Fitting a minibinder to a formyltransferase surface

The site on this target, a formyltransferase family protein from Pseudomonadota, posed a problem of mixed chemistry. It was built from loops and stretches of helix in which isoleucines, prolines and a tyrosine lay among arginines, glutamines and aspartates. A binder had to cover the nonpolar groups while also accommodating their charged and polar neighbours, which give up contact with water when another protein settles over them.

Target sequence: MNVLLLGYEPHETRIAAELQKQGCNLEHSSAPVGNIQADLAVSFGYRHIIRPQILDSASCPVVNLHISYLPYNRGAHPNFWSFYDGTPSGVSIHLIDQGIDTGPILHQRKLTFNPTNMTFSQTYQQLLNEVQQLFIDNIESILSKNWQLHDQAASGTVHYLADLPSDFSGWDSNIAAEIQRLKSNRGSIL

Starting binder, 63 residues: SEEEKEELREELIEEAVKKFQSIEQPEIEDLIEYLKDLFEENGLEYNFDSEEAEELRKRLSRI

Nothing here was measured at the bench: every structure and every effect on binding was computed.

In the starting model, the binder's first helix lay against the target's Ile49, Ile100 and Tyr160, and the loop after it reached the target's Arg47 and His48. The second helix ran along the target's Arg51, Pro52 and Gln53. A script chose the swaps, and each trial was built on the running best and compared with it.

Trial 1. D30S+Y34W made predicted binding weaker. Both positions lay in the binder's second helix, where Asp30 had only grazed the target's Pro32 and His48, and Tyr34 had rested against the target's Ile49, Arg51 and Pro52. The variant could not be placed reliably on the target, so there were no new contacts to interpret. With a shortened side chain and an enlarged ring arriving together, neither swap could be blamed alone. The starting design remained the running best.

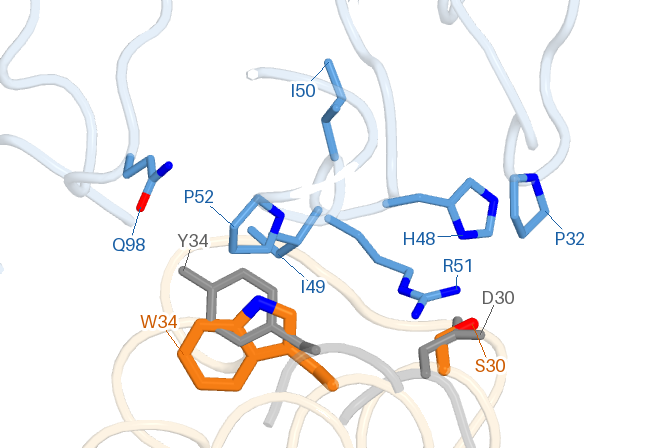
D30S+Y34W, with old side chains in gray, new ones in orange and target residues in blue, including Pro32, His48, Ile49, Arg51 and Pro52. Each close-up shows one of several predicted models, with close polar atoms joined by dashes; only those that persist from model to model count as bonds in the text.

Trial 2. With E41Q, predicted affinity was higher. Glu41, in the binder's second helix, had held its negative charge close to that of the target's Asp56. Glutamine is nearly the same size, but its neutral amide can donate hydrogen bonds, and Gln41 formed them with the target's Asp56 and Gln98. The gain probably came from turning a repulsion into an attraction without disturbing the local shape. Gln41 was carried forward.

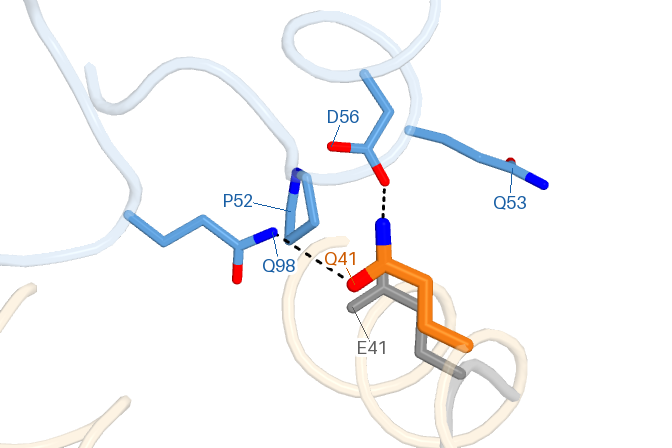
E41Q beside the target's Pro52, Gln53, Asp56 and Gln98.

Trial 3. Y34W on its own left predicted binding about the same. The tryptophan kept the tyrosine's contacts with the target's Ile49 and Pro52 and also reached Arg51. Elsewhere, the binder's Ile23 and Gln25 gained contacts around the target's Arg47, while its Glu24 lost a salt bridge to that arginine and its Lys19 slipped off the target's Ile100. These gains and losses may have cancelled. The larger ring was tolerated, which cast some suspicion on D30S in trial 1, although that design had also lacked Gln41. Tyr34 stayed.

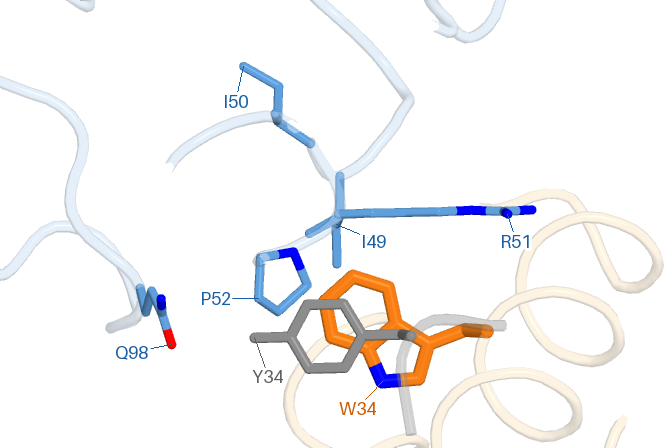
Y34W against the target's Ile49, Arg51 and Pro52.

Trial 4. Y34L+Q41L was predicted to impair binding severely. The pair removed both the binder's ring against the target's Ile49 and Pro52 and its amide bonded to the target's Asp56 and Gln98, and no dependable model of the complex emerged. Leucine offers neither a broad flat face nor a side-chain hydrogen bond, so either swap could have been costly. Both were discarded.

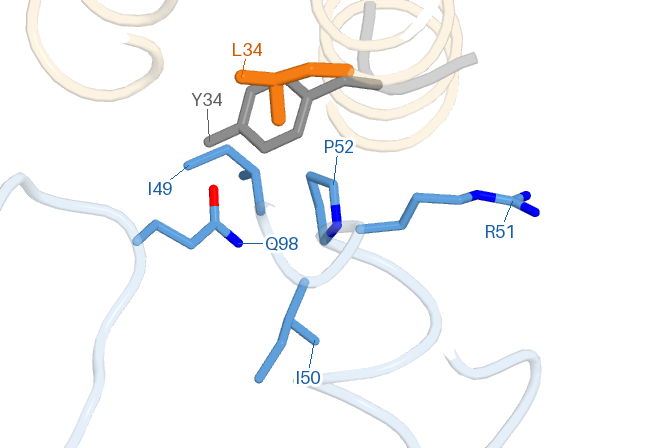
Y34L, with the variant laid onto the earlier design's pose, near the target's Ile49, Arg51 and Pro52.

Trial 5. Predicted affinity was essentially unchanged by E33D. Glu33, in the binder's second helix, had formed a salt bridge with the target's Arg51 in the starting model, but in the running best it only brushed that residue. The shorter aspartate kept the negative charge and leaned against Arg51 without forming a salt bridge. The length of this acid seemed to matter little, and Glu33 was retained.

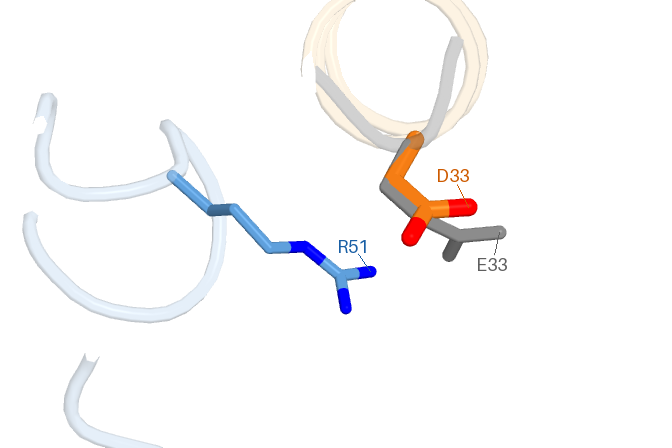
E33D next to the target's Arg51.

Trial 6. Predicted binding was far weaker with Y34D. In place of the ring that had covered the target's Ile49 and Pro52, the binder now carried a short, charged side chain, and it no longer had a trustworthy position on the target. A carboxylate is costly to strip of water and covers little nonpolar surface, and the nearby Arg51 of the target apparently offered no rescue. Taken with the tolerated tryptophan and the setback involving leucine, this suggested that position 34 needed a large aromatic side chain. The running best kept its tyrosine.

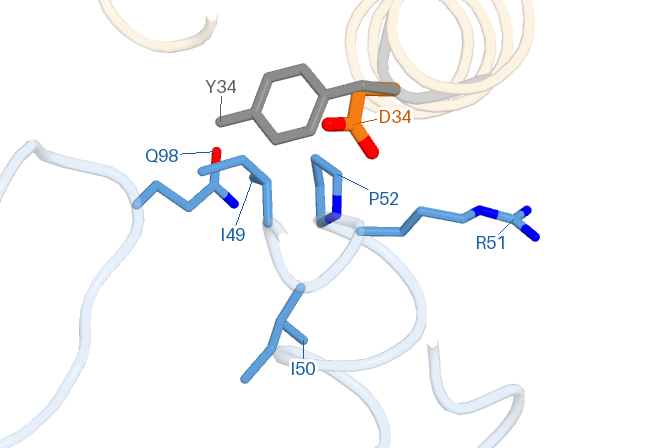
Y34D, with the variant laid onto the earlier design's pose, beside the target's Ile49, Arg51 and Pro52.

Trial 7. E33Q+Q41F lowered predicted affinity. The binder's Gln33 lay against the target's Arg51, now without a complementary charge. Its Phe41 touched the target's Pro52, Gln53 and Asp56 but could not reproduce the hydrogen bonds of Gln41. The binder's Asp37 also lost its snug fit against Arg51, and its Gln21 drew away from the target's Tyr160. A nonpolar ring beside an aspartate was a plausible cause, though the lost charge at position 33 may have contributed. Neither swap was kept.

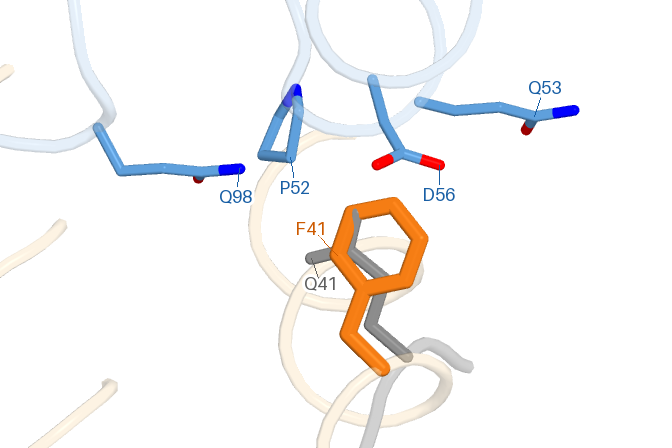
Q41F among the target's Pro52, Gln53, Asp56 and Gln98.

Trial 8. K18V weakened predicted binding. Lys18, in the binder's first helix, had lain against the target's Tyr160. Valine still touched that residue, but the binder's Gln21 lost contact with it, and the binder's Ser22 came away from the target's Ile100. Lysine has a long, flexible carbon chain that can lie along a ring, whereas valine branches next to the backbone and is less comfortable in a helix. That difference may have shifted how the end of the helix sat on the target. Lys18 remained.

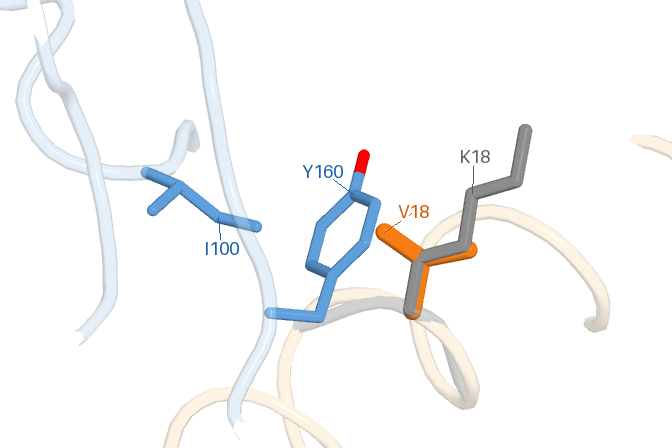
K18V near the target's Ile100 and Tyr160.

Trial 9. For K18I+Q41M, predicted affinity was lower. The binder's Ile18 kept contact with the target's Tyr160, but its Ser22 left the target's Ile100, as it had with valine, and its Glu24 left the target's Leu161. Met41 settled against the target's Pro52, Gln53 and Asp56 without the glutamine's hydrogen bonds. Isoleucine shares valine's early branching, and methionine lacks a hydrogen-bond donor in its side chain, so both were reasonable suspects. The running best was unchanged.

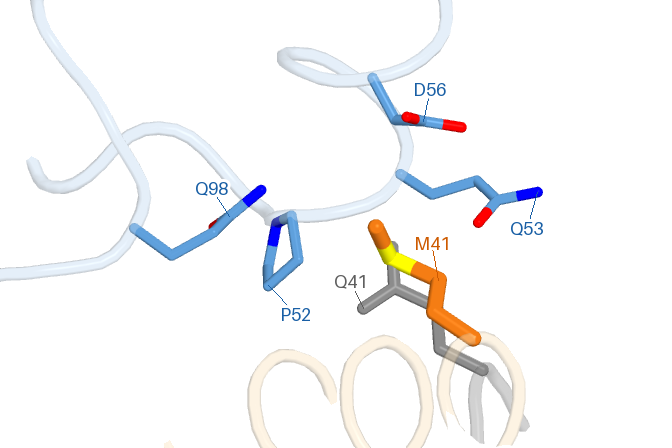
Q41M alongside the target's Pro52, Gln53, Asp56 and Gln98.

Trial 10. D30E+I63V was predicted to improve binding. The binder's Asp30 had made no lasting contact with the target, but glutamate, longer by one methylene, reached the target's Pro32 and His48 and hydrogen-bonded to the histidine. At the binder's C-terminus, Val63 touched the target's Ala162 just as Ile63 had. The added reach at position 30 was the more visible explanation, but neither swap was tested alone, so the credit belonged to the pair. Both entered the running best.

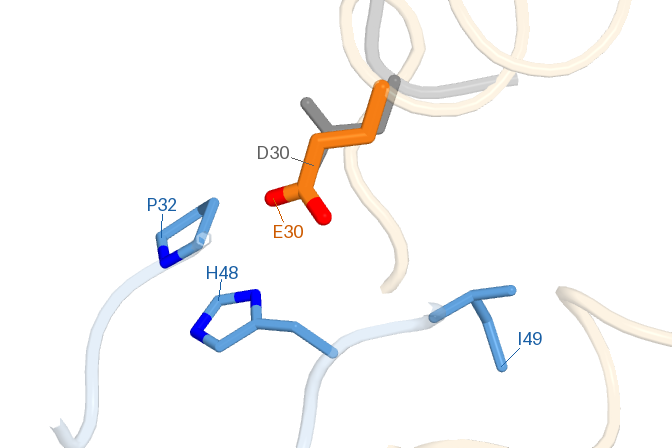
D30E with the target's Pro32, His48 and Ile49.

Trial 11. Predicted binding became stronger with S22T. Ser22, at the end of the binder's first helix, had touched the target's Ile100. Threonine kept the hydroxyl and added a methyl group, and it nestled among the target's Gly75, Ile100 and Tyr160. The binder's Ile23 also gained contact with the target's Arg47, as did its Tyr34 with the target's Arg51. The methyl probably filled a small hollow and helped seat the surrounding interface. Thr22 was carried forward.

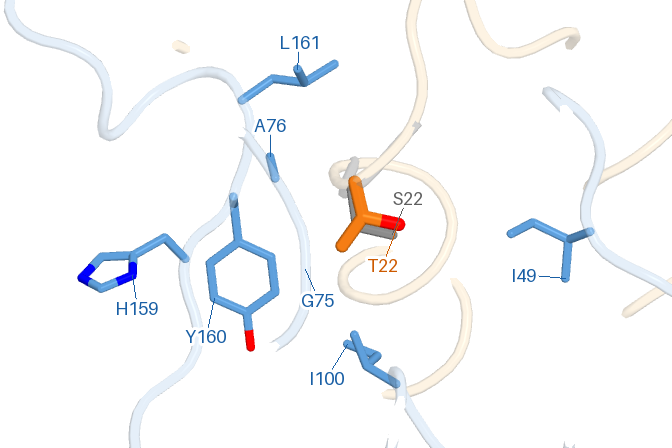
S22T surrounded by target residues including Gly75, Ile100 and Tyr160.

Trial 12. D37N+Q41W brought a large drop in predicted affinity. Asp37, in the binder's second helix, had lain along the target's Arg51, Pro52 and Gln53, with a salt bridge to the arginine and a hydrogen bond to the backbone of Gln53. Neutral Asn37 lost these bonds and only skimmed Arg51 and Gln53. The bulky Trp41 pressed against the target's Gln53 and Asp56 without the hydrogen bonds of Gln41, and the binder's Lys19 lost its bond to the backbone of the target's Gly99. Removing polar anchors on neighbouring helical turns probably explained the drop, though their shares could not be separated. Both swaps were set aside.

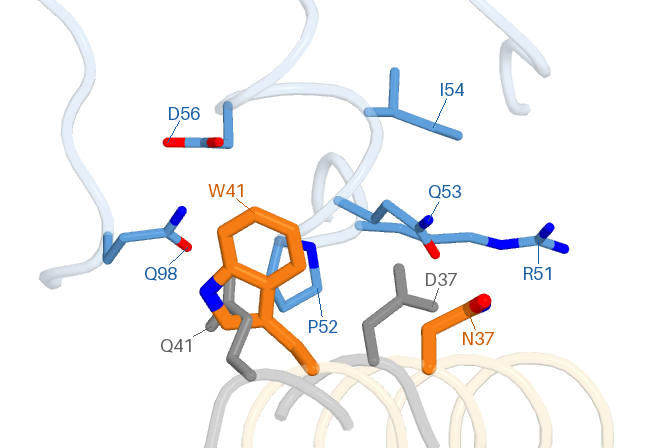
D37N+Q41W facing the target's Arg51, Pro52, Gln53, Asp56 and Gln98.

Trial 13. Q25K+R57K made no appreciable difference to predicted binding. Position 25 lay in the loop after the binder's first helix and position 57 in its third helix. Neither made persistent contact with the target before or after, which probably explained why the added positive charge at position 25 had so little effect. The pair was not adopted.

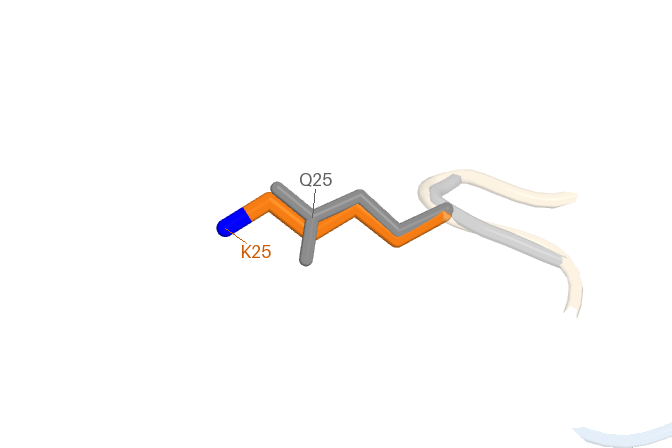
Q25K, with no target residue close enough to be drawn.

Trial 14. With F39L, predicted affinity held roughly level. Although position 39 belonged to the binder's second helix, neither phenylalanine nor leucine engaged the target consistently. The smaller side chain was still nonpolar and apparently left the binding face intact. Phe39 stayed in the running best.

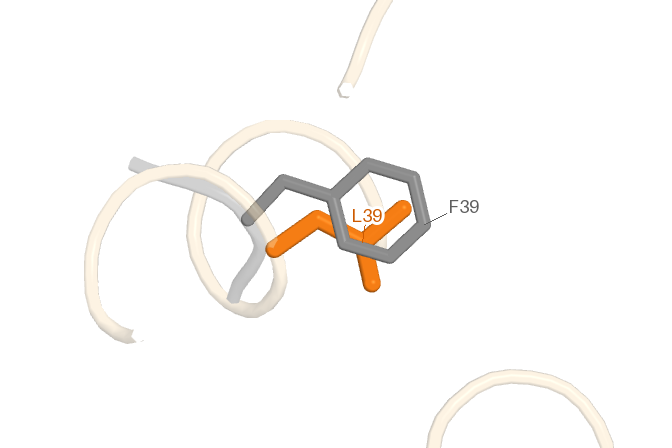
F39L, with no target residue near enough to be shown.

Trial 15. R57K alone was predicted to leave binding much as it was. The swap preserved a positive charge in the binder's third helix, and neither side chain had a stable partner on the target. This agreed with trial 13, and Arg57 was retained.

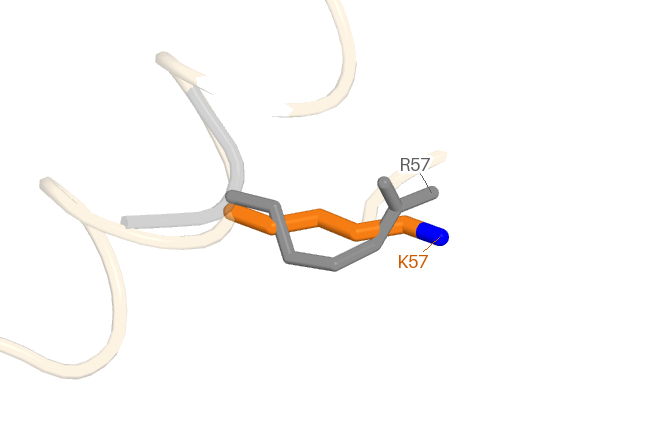
R57K, with no target residue within drawing range.

The best design overall was the one from trial 11, carrying S22T+D30E+E41Q+I63V. Its predicted binding was far stronger than that of the starting design, and its interface was modelled with confidence.

Final binder: SEEEKEELREELIEEAVKKFQTIEQPEIEELIEYLKDLFEQNGLEYNFDSEEAEELRKRLSRV

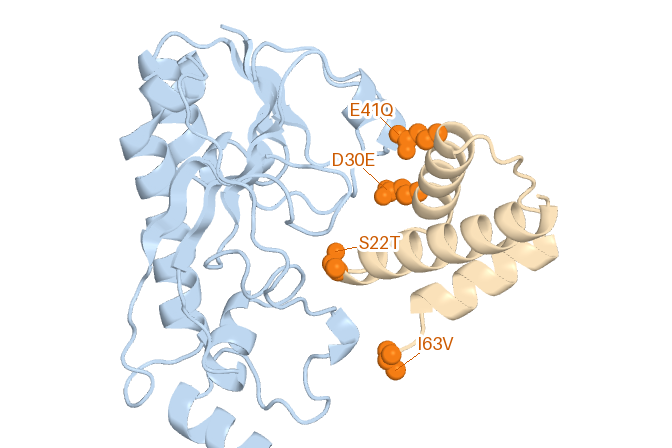
The whole final complex, with the target in pale blue, the binder in pale orange and the side chains that differ from the start as orange spheres.

Along the binder's second helix, the predictions favored a large aromatic residue at position 34, tyrosine or tryptophan, over the target's Ile49 and Pro52. They favored a neutral amide at position 41, hydrogen-bonded to the target's Asp56 and Gln98. On evidence from paired swaps only, they also favored aspartate at 37 for the target's Arg51 and Gln53, and a glutamate at 30 long enough to reach the target's His48.

In the first helix, the predictions favored lysine at 18 against the target's Tyr160 and threonine at 22 among the target's Gly75, Ile100 and Tyr160. The binder's Lys19 and Gln21 added hydrogen bonds to the target's backbone, but were never varied. The swaps tried at 25, 39 and 57, and a shorter acid at 33, made little predicted difference.

The choices to avoid, by these predictions, were an acid at 41, aspartate at 34 and a side chain branching next to the backbone at 18. Every design with a hydrophobic residue at 41 also fared worse, though each carried a second swap. Overall, the predictions favored small adjustments of charge, reach and shape that covered the target's nonpolar patches while giving its polar groups a partner.